Q: The target is a bacterial GtrA-like protein domain-containing protein.

Target sequence: MEIQLRNHLRGLVIYAAGDTAAALLLHQFSWSRLAGMALVGGTLYSLEVPAYFRWIDRQVPPAPGLRRRLTRAALSLLYFNPLWIARHLLFIKLFSGLWQEVSWGLLAVAGRSFLLNIPVSFTANYLIQNHVSVRWRFVASALFSGLMAVYYALSAVWLT

Starting binder sequence: KLTKKQYDKLVDAITDRAEENGADEKKYDKLKYKIYIARENDDDDDSDDDYEKYLKEIEELDK

Structure prediction before any mutation:
């Protein structure tokens, strides 16, 4: 119970802060977006991500050996697949009130983003699953997601 | 030998204790790995004694 309450607060704060930073850089901030992403981070993601990371530990617990470390990273990367990314983008659109921008194109954007960032995402997940304590893995994953959101926002501003 | 349900419960219990005790995470990882390897090397003894043995080992980690 205490672990779940801790994760709810962590998800609420980190995902809201990361998304808001990106939204401000893109000039797309709204209070409904902030509230929605805080809700999703504090409920859905804070339940889903720790549960999946526990599932990884059941399948391949932390152990010596490069093969097991790589397997843990790959399993973690598979959670952040194109469908997960598309769902995240959908939440952004819905909470921003941009219902007319919801289309199957979100999945294409998600797939392209996933493929282009495999090296960065795999490296981050390797570190998170093998070198971050279990107590902090969700926080590290949420921070990585927030940093990536800011990075994409900065890239979008600089690309005409 | 441990059933999948018993194995999952043990691994989750160890993870919960490791999250509550931020220090000495390596000893919790070692016990997870020990149980994982024991289950893979399955010797066909179907006994709740193995489950209770590991529960006792988990409680010893908190000392």
């Amino acid at each position: 119970m205490e672990i779940q309450l801790r994760n709810h607060l962590r998800g609420l704060v980190i995902y809201a802060a990361g998304d808001t930073a990106a939204a401000l850089l893109l000039h797309q901030f709204s209070w409904s977006r902030l509230a929605g992403m805080a809700l999703v981070g504090g409920t859905l993601y804070s339940l889903e991500v720790p549960a999946y990371f526990r599932w990884i530990d059941r399948q391949v617990p932390p152990a010596p050996g490069l093969r097991r470390r790589l397997t843990r990273a790959a399993l973690s990367l598979l959670y952040f697949n194109p469908l997960w990314i598309a769902r995240h983008l959908l939440f952004i659109k819905l909470f921003s009130g941009l219902w007319q921008e919801v289309s199957w194109g979100l999945l294409a954007v998600a797939g392209r983003s996933f493929l282009l960032n495999i090296p960065v995402s795999f490296t981050a997940n390797y570190l998170i699953q093998n070198h971050v304590s279990v107590r902090w893995r969700f926080v590290a994953s949420a921070l990585f997601s927030g940093l990536m959101a800011v990075y994409y926002a900065l890239s979008a501003v600089w690309l005409t | 030998k441990l059933t999948k349900k018993q194995y999952d419960k043990l691994v989750d219990a160890i993870t919960d204790r490791a999250e509550e005790n931020g220090a000495d995470e390596k000893k919790y990882d070692k016990l997870k790995y020990k149980i994982y390897i024991a289950r893979e090397n399955d010797d066909d003894d179907d006994s709740d004694d193995d489950y209770e043995k590991y529960l006792k080992e988990i409680e010893e980690l908190d000392k």

A: Every structure and binding outcome here comes from computation, not measurement.

Q: What is the expected affinity change when the binder carries V11A, D29N, Y33F and Y36W?

A: An increase. On binder helix 2, W36 keeps tyrosine's contact with target P61, reaches target R68 and hydrogen bonds to the target's Q59 backbone. F33 gives up a hydrogen bond to target R68 but still lies against it and A63. N29 stays on target P62. On helix 1, A11 only grazes target R58, which gains a salt bridge from binder D8. The larger ring at 36 plausibly helps, though no mutation is isolated. This becomes the baseline.

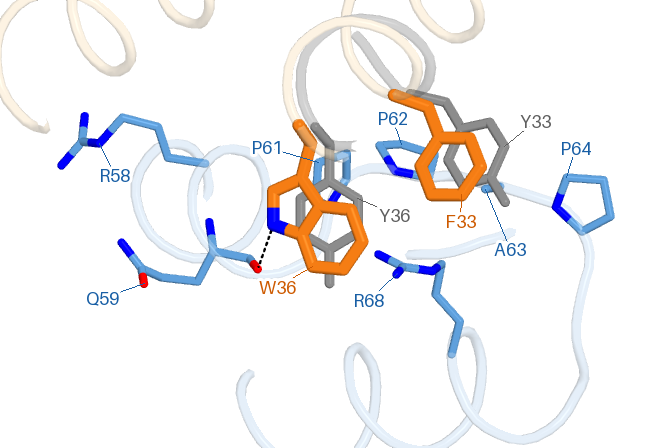
Y33F and Y36W near target Q59, P61, A63 and R68, with old side chains gray, new ones orange and target residues blue. In every panel, a dashed line is a polar contact in that particular model; some don't hold up in repeat predictions, and the text doesn't count them.

Q: What happens to binding with Y7L, D16E and F33Y?

A: It probably deteriorates sharply, and no reliable pose emerges. In the baseline, binder Y7 rests on target R58 and hydrogen bonds to its backbone, while binder D16 pairs with target R54. Leucine cannot make that side-chain hydrogen bond, and glutamate shifts the charge outward. These seem likelier causes than F33Y, which restores a starting residue.

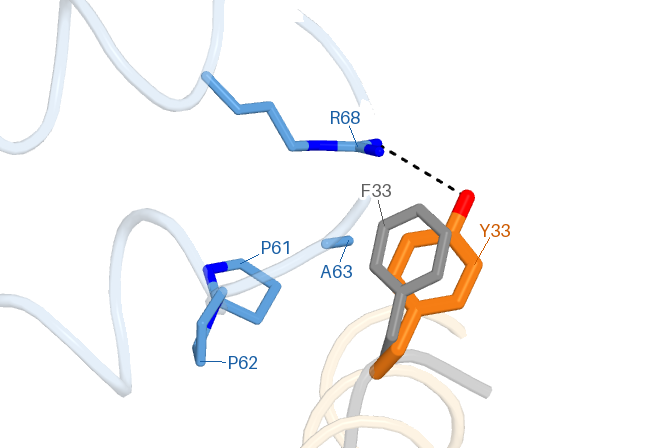
F33Y beside target P61, P62, A63 and R68.

Q: Are Y7F, E25I and F33S likely to strengthen binding?

A: No, they probably weaken it greatly, leaving the binder's placement uncertain. Binder Y7 loses its hydroxyl, and serine replaces the ring against target A63 and R68. Isoleucine cannot reproduce binder E25's salt bridge to target R137 or its hydrogen bond to the target's V134 backbone. Any of these could matter.

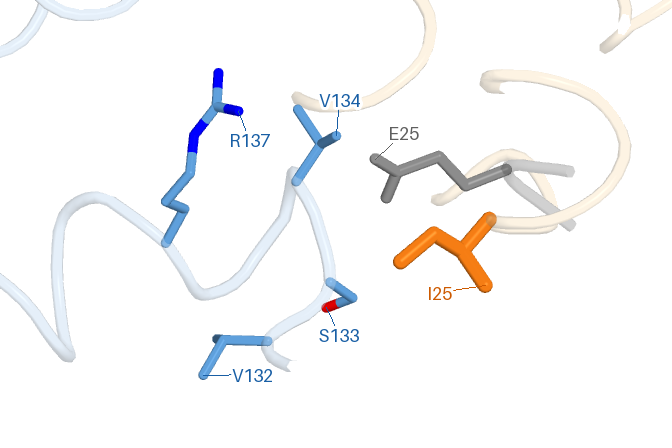
E25I beside target S133, V134 and R137.

Q: What do A11W, T15E and W36Y do to affinity?

A: They are predicted to lower it steeply, with no trustworthy complex. Binder positions 11 and 15 sit by target R58 and R54, where larger side chains may not fit. Tyrosine also replaces the tryptophan spanning target Q59, P61 and R68.

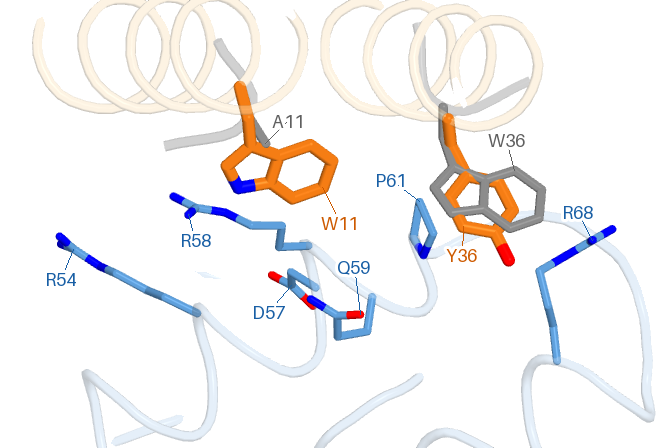
W36Y and A11W near target D57, R58, Q59, P61 and R68.

Q: What change is expected from Y7R, D8A, E19K and E20Q?

A: A large decrease, without a credible pose. Binder D8 and E19 form salt bridges with target R58 and R54 in the baseline. This candidate removes both acids, neutralizes binder E20 and puts positive charges beside those arginines, so repulsion is a reasonable explanation.

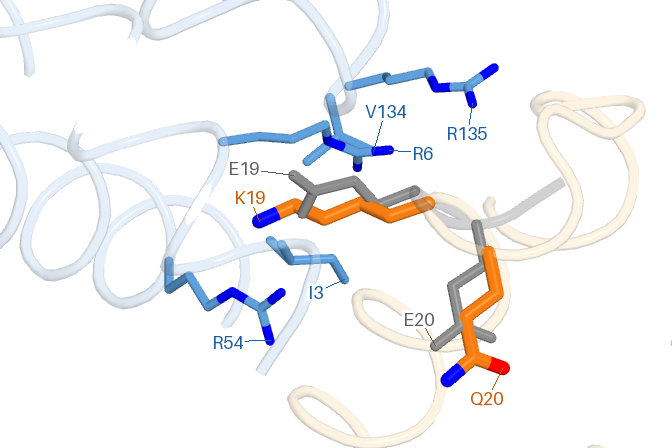
E19K and E20Q, overlaid on the baseline pose, near target I3, R54 and R135.

Q: How does binding respond to D12N, E19L, E20D and E25Q?

A: It probably falls a long way, and the binder finds no convincing position. Binder D12, E19 and E25 lose the charges that pair with target R58, R54 and R137, respectively. Amides can still hydrogen bond, but neither they nor leucine can form salt bridges.

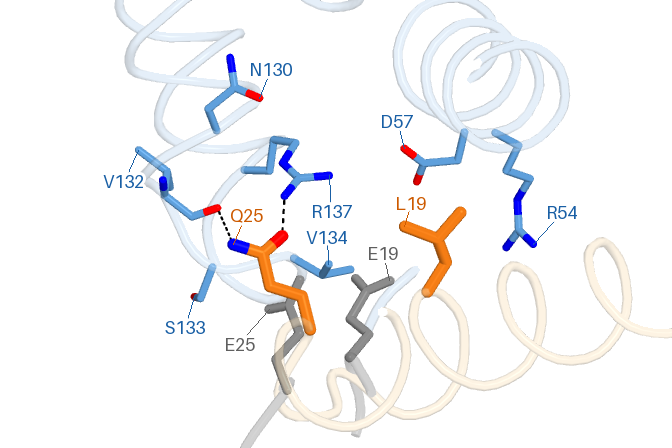
E25Q and E19L near target R54, S133, V134 and R137.

Q: Would D8N, K32L and W36Y strengthen binding?

A: No, they probably weaken it considerably. Binder N8 still touches target R58, and binder L32 still touches target P61, but their salt bridges to target R58 and D57 are gone. Binder Y36 keeps target P61 while losing Q59 and R68. The blame cannot be divided among these losses.

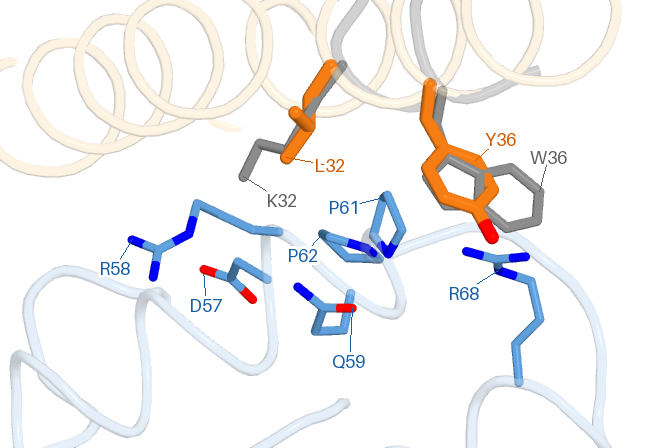
W36Y and K32L near target D57, Q59, P61 and R68.

Q: What do T15S, N21K and D50I do to affinity?

A: They raise it, according to the prediction. Binder S15 sits against target R54 as threonine did, while binder K21 and I50, the latter on helix 3, make no lasting target contact. A backbone hydrogen bond between binder D12 and target R54 drops out. The contacts do not explain the gain, but this is the new baseline.

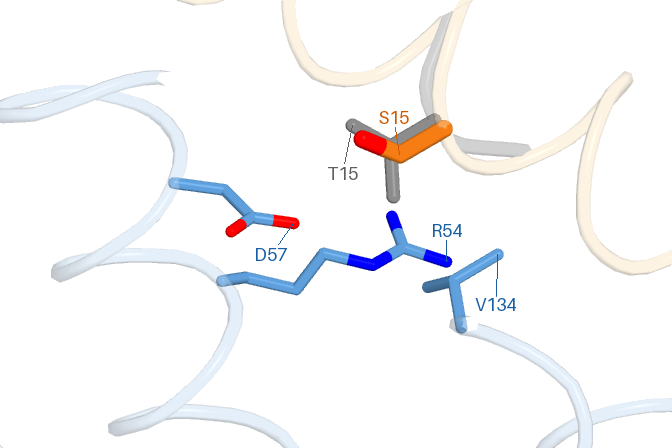
T15S beside target R54, D57 and V134.

Q: What is the expected change with A23G, K32L and I35M?

A: An increase. Binder L32 trades lysine's salt bridge to target D57 for packing against that residue, and stays on target P61. Binder E19 adds contact with target V134. Binder G23, in a loop, and M35 have no consistent target contact. That salt bridge appears dispensable, so the earlier drop with K32L more likely involves D8N or W36Y. All three mutations join the baseline.

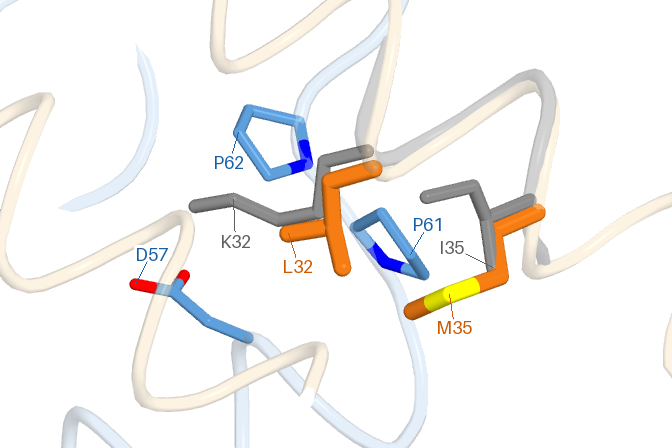
K32L and I35M near target D57, P61 and P62.

Q: What happens to binding with D12N, D16G, E20Y and F33H?

A: It probably deteriorates badly, with no dependable pose. The acids at binder 12 and 16 that pair with target R58 and R54 disappear, and glycine may loosen helix 1. Tyrosine adds bulk near target R135, and histidine puts a more polar ring by target A63.

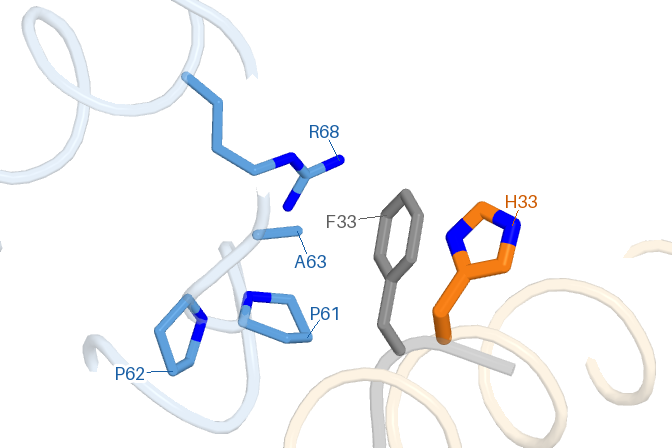
F33H, overlaid on the baseline pose, near target A63 and R68.

Q: Are E19D, K21E and L32A likely to strengthen binding?

A: No, they are probably neutral. Binder D19 keeps the salt bridge to target R54 and adds one to target R6, but loses a backbone hydrogen bond to target R135. Binder E21 only skims target R135, as lysine did. Binder A32 leaves target D57 and scarcely reaches P61. Elsewhere, binder F33 picks up target P64, while target R58 loses its salt bridge to binder D8 and its packing with binder A11. Gains and losses may cancel, and the baseline stays.

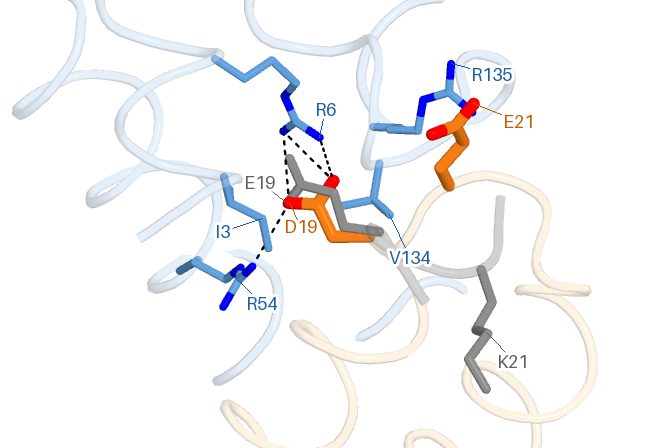
E19D and K21E near target I3, R6, R54 and R135.

Q: What do A11Q, K21W, G22Q and L32M do to affinity?

A: They lower it markedly in the model. Binder Q22 settles against target R135, which binder W21 merely brushes. Binder Q11 has less contact with target R58 than alanine does, binder M32 loosens from target D57 and P61, and binder D8 loses its salt bridge. Similar losses occur in the neutral candidate, so contacts explain little here. Added bulk or the loss of a loop glycine may contribute.

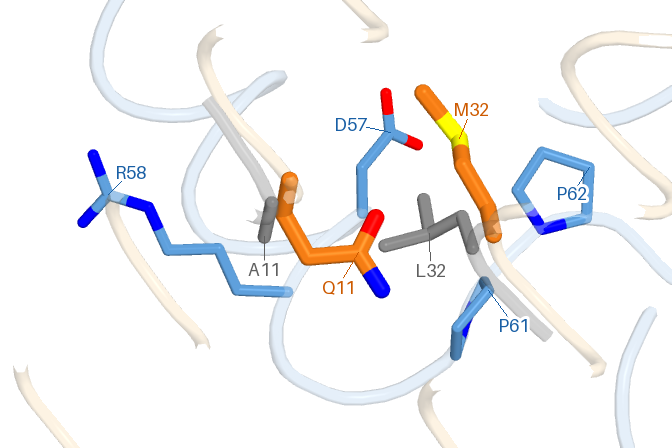
L32M and A11Q near target D57, R58, P61 and P62.

Q: What change is expected from D16S, R17V and W36Y?

A: A large decrease. Binder S16 loses the salt bridge to target R54 and just grazes target I3. Binder Y36 again keeps only target P61. Binder F33 also slips off target R68, and binder E19 stops packing on target R135. Position 17 has no stable contact before or after, so the changes at 16 and 36 are the more direct suspects.

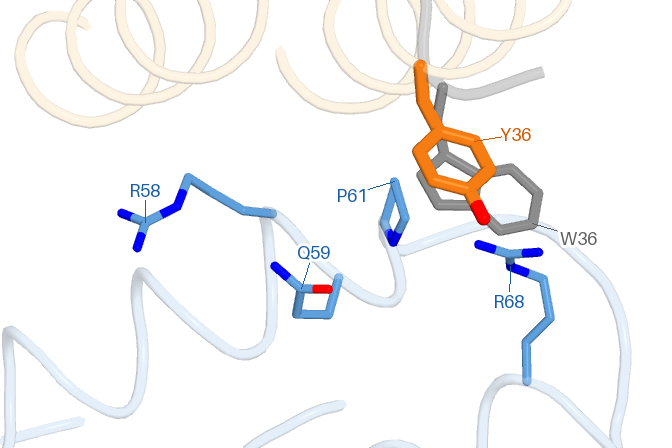
W36Y beside target Q59, P61 and R68.

Q: How does binding respond to A11S, D16M and R17I?

A: It probably deteriorates substantially. Binder S11 retains contact with target R58, and binder I17 has no steady partner. Binder M16 lies along target R54 but cannot pair with its charge. Binder E19 gains a backbone hydrogen bond with target R6 and loses packing on R135. This suggests that packing cannot replace the acid at 16, although this candidate and the previous one both also remove binder R17.

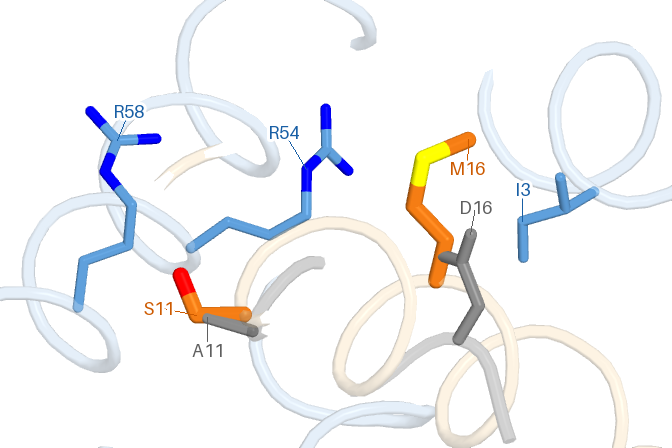
D16M and A11S near target I3, R54 and R58.

Q: Would D8N, E19Y and F33Q strengthen binding?

A: No, they probably weaken it greatly. Binder Y19 keeps the packing on target I3, V134 and R135 and hydrogen bonds to target N7, but loses the R54 salt bridge and the R135 backbone bond. Binder N8 loses its salt bridge to target R58, and binder Q33 holds target A63 but not R68. Added packing of binder D12 on target R54 apparently does not compensate.

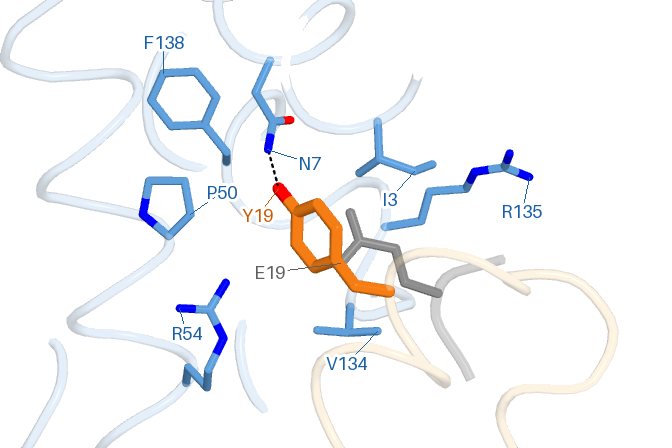
E19Y near target I3, N7, R54, V134 and R135.

Q: What do Y7D, D12E and F33D do to affinity?

A: They are predicted to lower it severely, with no well-defined pose. Aspartates replace the binder rings lying against target R58 and R68, and the acid at binder 12 grows longer. Negative charge alone seems insufficient, even beside arginines, perhaps because their long, partly nonpolar side chains also need a surface to rest on.

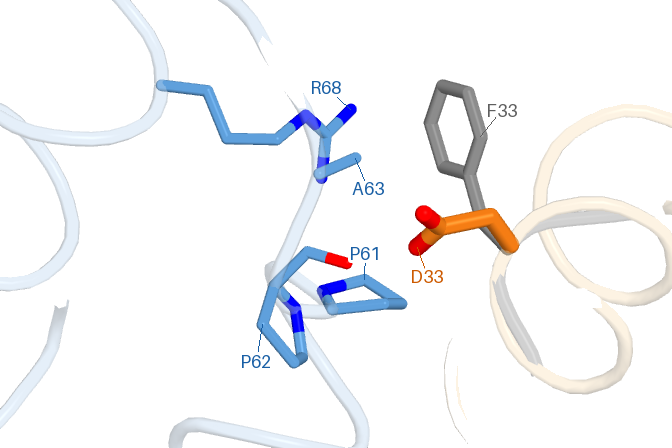
F33D, overlaid on the baseline pose, near target A63 and R68.

Q: Which design comes out best overall?

A: The baseline carrying V11A, T15S, N21K, A23G, D29N, K32L, Y33F, I35M, Y36W and D50I. It is predicted to bind far better than the starting binder, with a confidently modelled interface.

Final binder sequence: KLTKKQYDKLADAISDRAEEKGGDEKKYNKLLFKMWIARENDDDDDSDDIYEKYLKEIEELDK

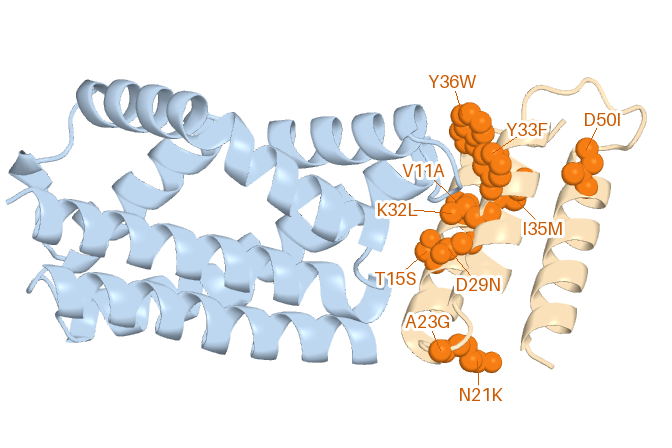
The final complex, with the target pale blue, the binder pale orange and side chains that differ from the start as orange spheres.

Q: What does this target want from a binder?

A: The predictions favor acids along binder helix 1: D8 and D12 for target R58, and D16 and E19 for target R54, with aspartate apparently tolerated at 19. Binder Y7 adds packing and a hydrogen bond at target R58, while small side chains seem to suit binder 11 and 15.

On helix 2, they favor E25 by target S133 and V134, with N29, L32, F33 and W36 covering target D57, the P61 to A63 loop and R68. Tryptophan at 36 reaches more of this surface than tyrosine, and position 32 seems not to need a charge.

They disfavor neutralizing or reversing the interface acids, adding bulk at binder 11 or 15, and replacing Y7, F33 or W36. Because every candidate combines mutations, each preference remains an inference.